Designing a minibinder against a bacterial PIN domain nuclease

A phenylalanine on a helix near the beginning of the target chain offers its aromatic ring to an approaching binder. The target is a bacterial PIN domain nuclease, and around that ring lie aliphatic side chains, acidic groups and loops bearing histidine and tyrosine. The binder is a 66-residue miniprotein.

Target sequence: MPYLFDTDTYIFLSAGNKSIKQKIDEVGDSQISLSSITVAELYFGIFQSKKVQENLKAIQKNIEKLEIFNFNKHTAKIFGRLKAHLKQKGAPIADMDLAIAAIAIHHDCILITHNTKHFEAIPELLVEDWYR

Starting binder sequence: NKYDDLMQPTSEDQERMMEVIRRIRDARQNGDDYRDLLAELRRLLENGPLSPLLRFLGRRVIARAQ

Predicted starting complex, target first:
Amino acid sequence: MPYLFDTDTYIFLSAGNKSIKQKIDEVGDSQISLSSITVAELYFGIFQSKKVQENLKAIQKNIEKLEIFNFNKHTAKIFGRLKAHLKQKGAPIADMDLAIAAIAIHHDCILITHNTKHFEAIPELLVEDWYR
Amino acid sequence: NKYDDLMQPTSEDQERMMEVIRRIRDARQNGDDYRDLLAELRRLLENGPLSPLLRFLGRRVIARAQ
């Protein structure tokens, strides 16, 4: 079963979280992808840092070797459907989080997040929490 | 594996910050008070060398709590 990291899970891993690293070793790194939404958020974080050029070089090197799932016309349709559904239920979530969820659904991935309750209103979405 | 190289050695400040962020999220999900945890997160952001991405995440947690 393939896995998709949310942005926070990637950041915890990059900062040295051992629990996430152990899970990667158990399931195999070929099973894990990021979304282009997470990549955008990481770049936003880097462009706000003090040593932008140094940090850009590091993040670009890391991103180059990872599998990235893009937001595209297929995930856009899922996003629109989910957003309309959540609005009807009075349970909106941030657009960036919803876009990541749409990508996970499109690729039949389990979304890895510490914000599991945040996504519980999306019944199609499988979630796990590797931060423990 | 291909994720090994991105993982930086952790520090006491980074470990503590990750733990504080985790506890804030748990408290938010449970409807518990996390004002003291936010104060600690602000102190960690002021006081130690943190990776740039962890610093970004900490600031985002504070912003979303308001």

All structures here are computed rather than measured, and every effect described reflects how a prediction rates the interface.

The ring belongs to target Phe12, which meets the binder's first and third helices. The first helix also reaches target His114, Lys117 and Tyr131, while the third crosses target Ile11 and the stretch from Glu41 to Ile46. The binder's N-terminal loop runs past target Leu13, Ile24 and Asp29. Each variant is made from the best design so far, called the incumbent, and is compared with it.

1. R22V ranks better and becomes the incumbent. In the binder's first helix, Arg22 lies against target His114 and Tyr131, with its positive charge close to that of target Arg132. Valine keeps both ring contacts and also reaches target Phe12, although binder Met18 loses a backbone hydrogen bond to Tyr131. A likely reading is that this ring-lined spot suits a nonpolar side chain and that removing the charge relieves a repulsion.

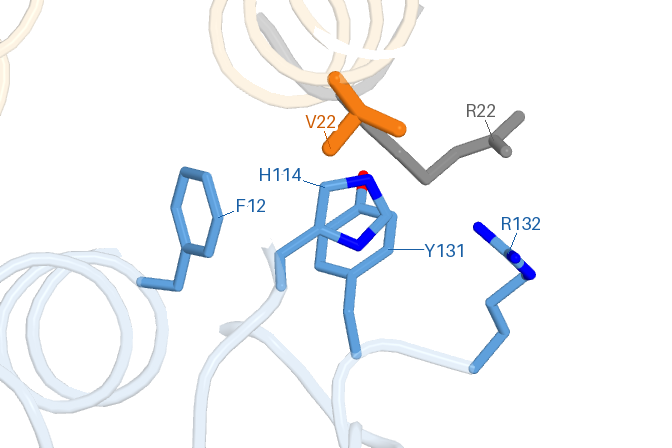
R22V beside target Phe12, His114, Tyr131 and Arg132, with the old side chain in gray, the new one in orange and target residues in blue. Here and below, any dashes link polar atoms that lie close in one sampled model; the discussion ignores those that don't recur across predictions.

2. Q14E and L53A together rank worse, and neither is kept. Gln14, in the binder's first helix, donates a hydrogen bond to the backbone of target Ala15, whereas glutamate finds no lasting partner. Leu53, in the third helix, fits among target Ile11, Leu42 and Ile46, of which alanine reaches only Ile11. Lost hydrophobic packing is a plausible cost, but the paired mutations cannot be judged separately.

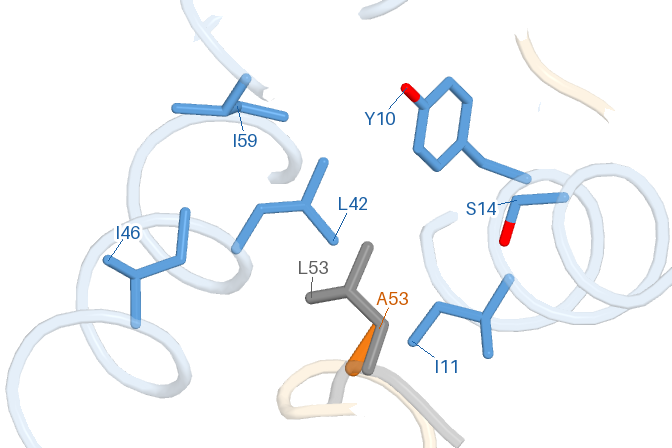
L53A with target Ile11, Leu42, Ile46 and their neighbors.

3. Y3W leaves the ranking about the same, so the incumbent stands. Tyr3, in the binder's N-terminal loop, nestles among target Leu13, Ile24, Asp29, Ile32 and Leu66. Tryptophan retains these neighbors and extends to target Phe5, Tyr10 and Leu34. The pocket evidently has room for a larger ring, yet touching more residues brings no clear benefit.

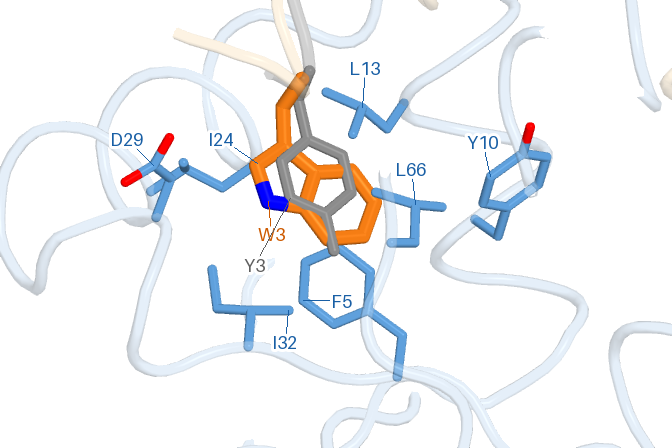
Y3W among target Phe5, Tyr10, Leu13, Ile24, Asp29, Ile32 and Leu66.

4. With P52A the ranking hardly moves, and proline stays. Binder Pro52, in the third helix, rests against target Ile46 and Asn55, while alanine only grazes Ser49 and Asn55. Since that packing can be given up at little cost, the position appears to be peripheral.

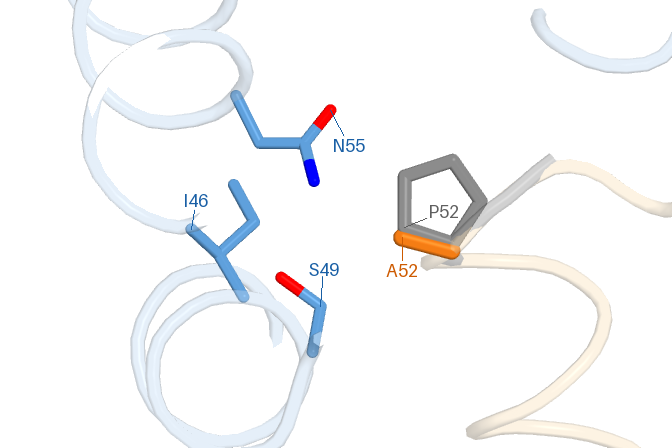
P52A near target Ile46, Ser49 and Asn55.

5. E19D ranks level with the incumbent and is not adopted. Glu19, in the binder's first helix, makes only glancing contact with target Tyr131. The shorter aspartate forms a salt bridge with target Arg132, and a backbone hydrogen bond to Tyr131 appears, as does a bridge between binder Arg64 and target Asp97. These additions may count for little because charged groups at a surface are already well satisfied by water.

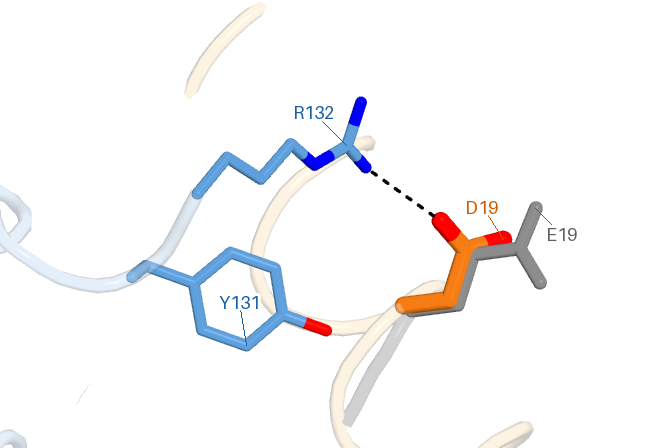
E19D beside target Tyr131 and Arg132.

6. L57F ranks worse, so leucine remains. From the binder's third helix, Leu57 presses against target Asp8, Ile11 and Phe12, and phenylalanine touches the same residues. The contacts alone do not explain the decline. One possibility is that a broad, rigid ring fits this space less comfortably than a branched aliphatic chain.

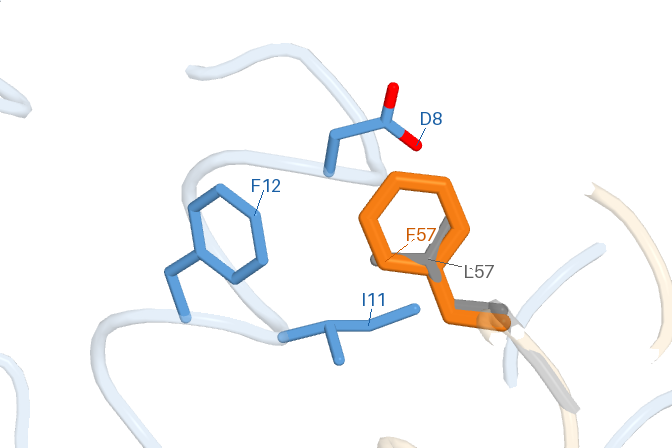
L57F against target Asp8, Ile11 and Phe12.

7. V22I makes no real difference to the ranking, and valine is retained. Isoleucine meets target Phe12, His114 and Tyr131 just as valine does. Both side chains are nonpolar and branched at the beta carbon, and the extra carbon seems to be accommodated without adding anything useful.

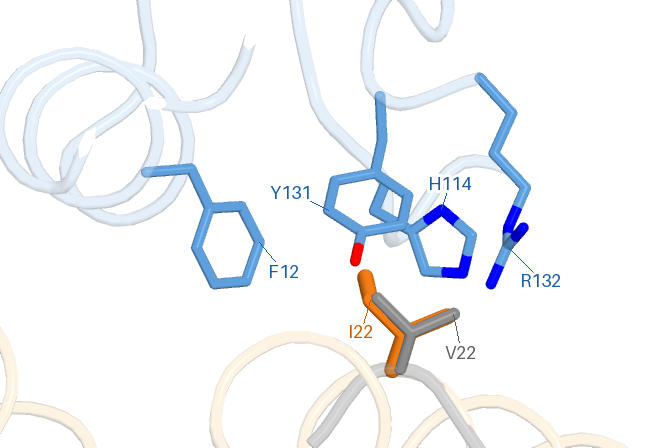
V22I with target Phe12, His114, Tyr131 and Arg132.

8. V22A also ranks about the same, leaving the incumbent in place. Alanine no longer reaches target Phe12, but it stays against His114 and Tyr131 and gains a backbone hydrogen bond to His114. The Phe12 contact therefore looks dispensable here. Valine's advantage over arginine may owe more to shedding a long, charged side chain than to filling space.

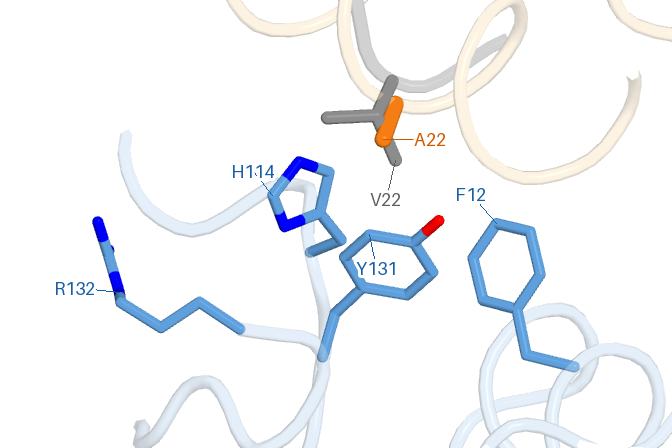
V22A with target Phe12, His114, Tyr131 and Arg132.

9. For Q14M the ranking is essentially unchanged, and glutamine stays. Methionine replaces the hydrogen bond to the backbone of target Ala15 with nonpolar contact against the same residue. That bond is apparently not essential, which turns suspicion in variant 2 toward L53A, although a penalty from the charge of glutamate remains possible.

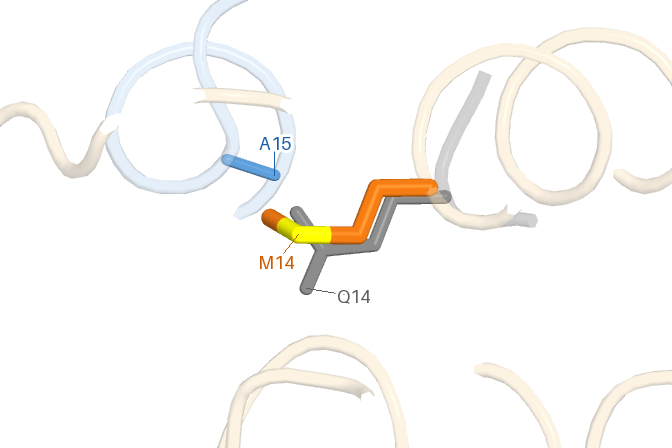
Q14M next to target Ala15.

10. Q29F ranks better and takes over as the incumbent. Both glutamine and phenylalanine at this position in the binder's first helix lie against target Lys117. Nearby, binder Arg25 gains a hydrogen bond to target His114 while binder Asp26 loses one, and binder Leu54 picks up contact with target Phe12. The ring may cover the hydrocarbon stem of the lysine more effectively than an amide does, but the contacts do not settle the cause.

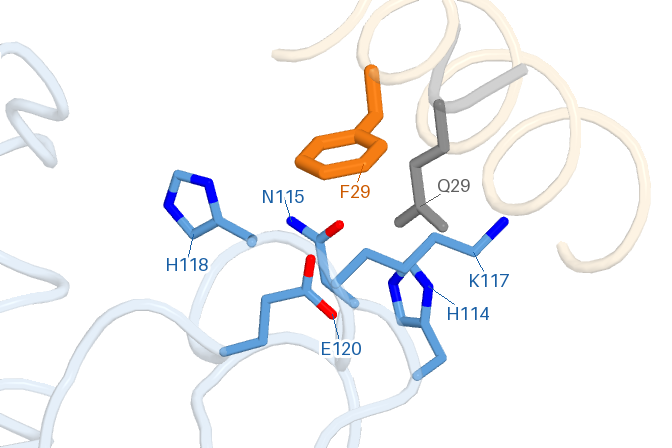
Q29F near target His114, Asn115, Lys117, His118 and Glu120.

11. Q8T neither raises nor lowers the ranking appreciably and is not carried forward. Gln8, in the binder's N-terminal loop, pairs with target Ser14 through a hydrogen bond between their backbones. Threonine preserves it and adds a side-chain bond to the Ser14 backbone. The main chain probably does the useful work here, which would explain why either side chain serves.

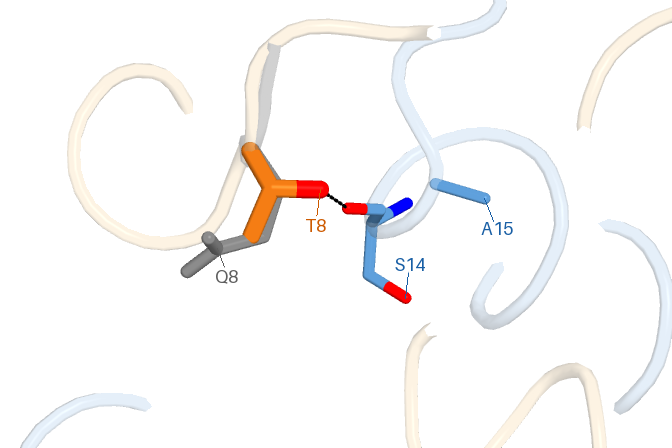
Q8T alongside target Ser14 and Ala15.

12. M7I with R25Q ranks better, and both mutations enter the incumbent. In the binder's loop, isoleucine keeps methionine's contacts with target Leu13 and Lys21 but lets go of Gly16. In the first helix, glutamine trades arginine's salt bridge with target Asp8 for a hydrogen bond and withdraws from target His114. Binder Asp26 regains its bond to His114, and binder Glu19 engages target Tyr131 and Arg132. Shorter, less flexible side chains may settle more readily into these places, but neither mutation can be credited alone.

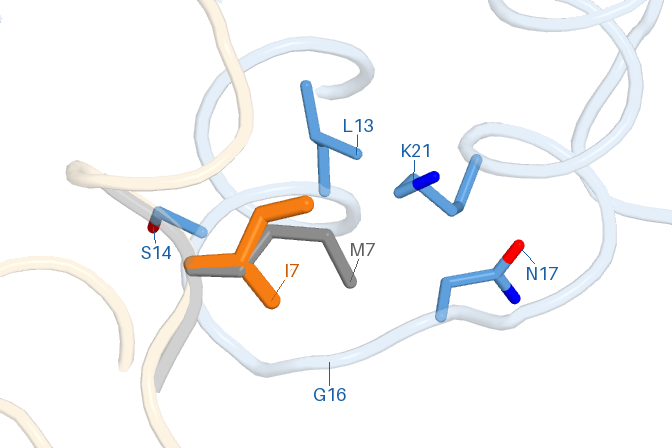
M7I with target Leu13, Ser14, Gly16, Asn17 and Lys21.

13. V22N ranks worse and is dropped. Asparagine still touches target Phe12 and His114 but loses Tyr131, and the hydrogen bonds from binder Glu19 to Tyr131 and from binder Asp26 to His114 disappear. Since alanine and isoleucine are both tolerated in an earlier incumbent, size is an unlikely explanation. More probably, a polar amide among these rings gives up water without finding a replacement partner.

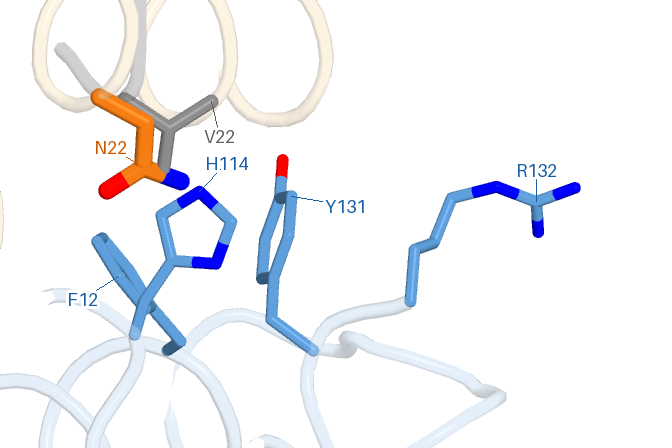
V22N with target Phe12, His114, Tyr131 and Arg132.

14. F56G ranks worse, and the incumbent keeps its phenylalanine. Phe56, in the binder's third helix, lies over target Phe44 and Gly45, where the absence of a side chain lets a ring come close to the target's backbone. Glycine in the binder makes no persistent contact, and binder Arg60 also loses its salt bridges to target Asp8 and Glu41. Lost packing, a more flexible helix and the broken bridges could each contribute.

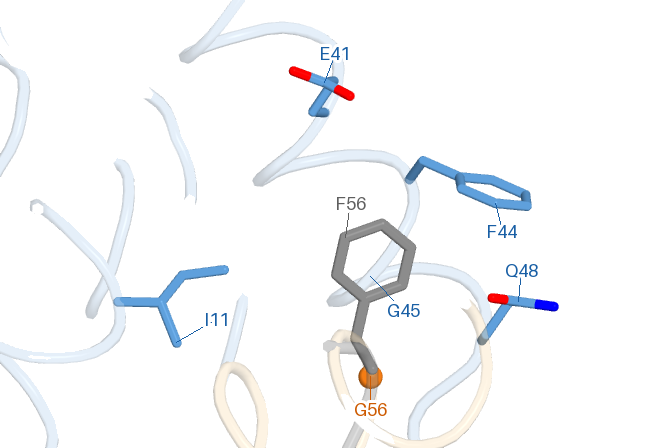
F56G opposite target Ile11, Glu41, Phe44, Gly45 and Gln48.

15. K2V combined with T10L ranks on a par with the incumbent, and neither is adopted. Both lie in the binder's N-terminal loop. Valine, like lysine, touches target Asp29 and keeps a backbone hydrogen bond to it. Leucine maintains threonine's contact with target Gly16 but cannot hydrogen-bond to the backbone of Ala15. Neither original side chain seems critical, unless opposing effects cancel.

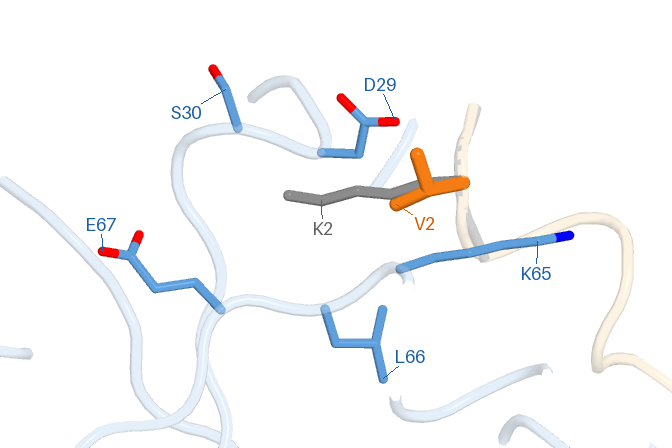
K2V near target Asp29, Ser30, Lys65, Leu66 and Glu67.

16. After N1S the ranking is much as before, so asparagine stays. At the binder's N-terminus, Asn1 hydrogen-bonds to target Asp25 and leans on Asp29, whereas serine bonds to Asp29 instead. A chain end is usually mobile, and either small polar residue seems able to find an acidic partner here.

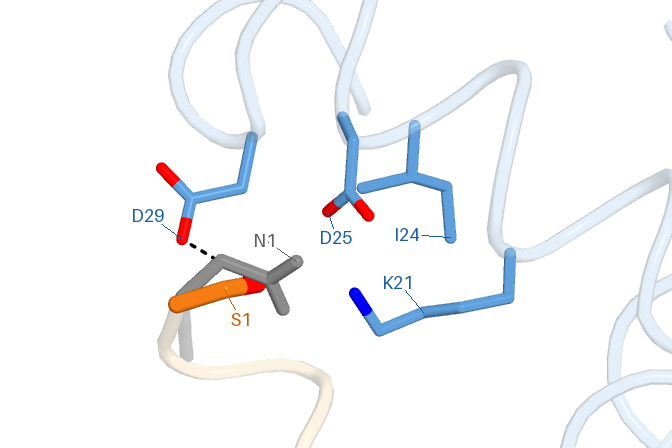
N1S with target Lys21, Ile24, Asp25 and Asp29.

17. R60P ranks far worse and is discarded. Arg60, in the binder's third helix, forms salt bridges with target Asp8 and Glu41, while proline merely touches Glu41. Even the distant loop is affected: binder Tyr3 loses its hydrogen bond to the backbone of target Ile32, and binder Leu6 loses contact with target Leu13. Proline both removes the charge and lacks the backbone NH that a helix needs, so the large decline probably combines lost pairing with distortion.

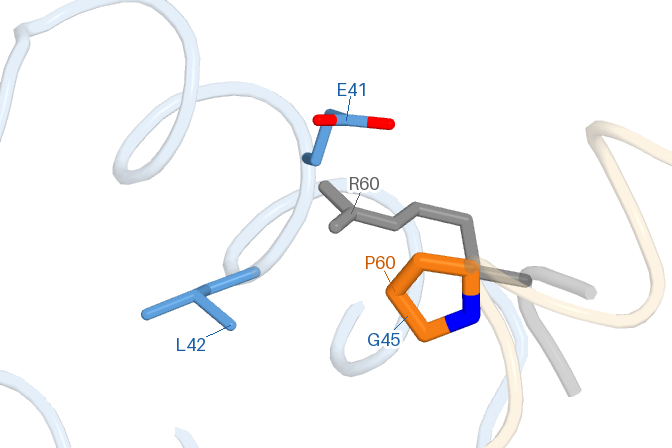
R60P near target Glu41, Leu42 and Gly45, with the old binder laid onto the new pose.

The best design overall is the incumbent from variant 12, carrying M7I, R22V, R25Q and Q29F. It ranks far better than the starting design, and its interface is predicted with confidence.

Final binder sequence: NKYDDLIQPTSEDQERMMEVIVRIQDARFNGDDYRDLLAELRRLLENGPLSPLLRFLGRRVIARAQ

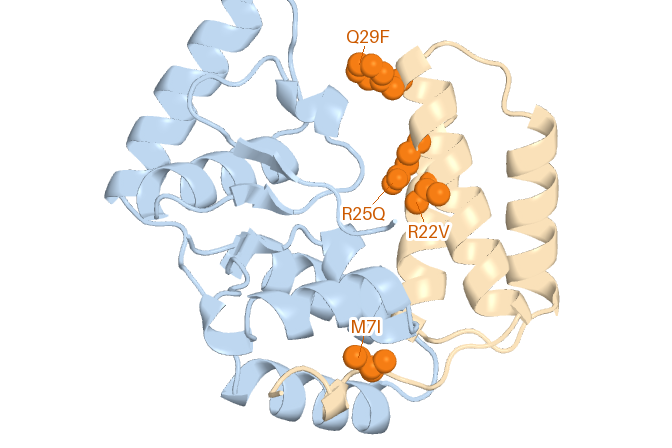
The whole final complex, with the target in pale blue, the binder in pale orange and side chains that differ from the start as orange spheres.

For this target, the predictions favor an intact third helix with a hydrophobic face and a well-placed positive charge. That means leucine at binder position 57 against target Ile11 and Phe12, an aromatic ring at 56 over target Phe44 and Gly45, and arginine at 60 between target Asp8 and Glu41. Leucine at 53 probably belongs with them, though it is changed only as part of a pair.

On the binder's first helix, the predictions favor a small or medium nonpolar residue at 22, beside target His114 and Tyr131, and phenylalanine at 29, against target Lys117. Isoleucine at 7 and glutamine at 25 are favored as a combination. In the loop, the pocket around target Leu13 and Ile24 takes either tyrosine or tryptophan at binder position 3, while positions 1, 8, 14, 19 and 52 tolerate the alternatives tried.

The changes to avoid, by these predictions, are arginine or asparagine at binder position 22, phenylalanine at 57, glycine at 56, Q14E together with L53A and, above all, proline at 60.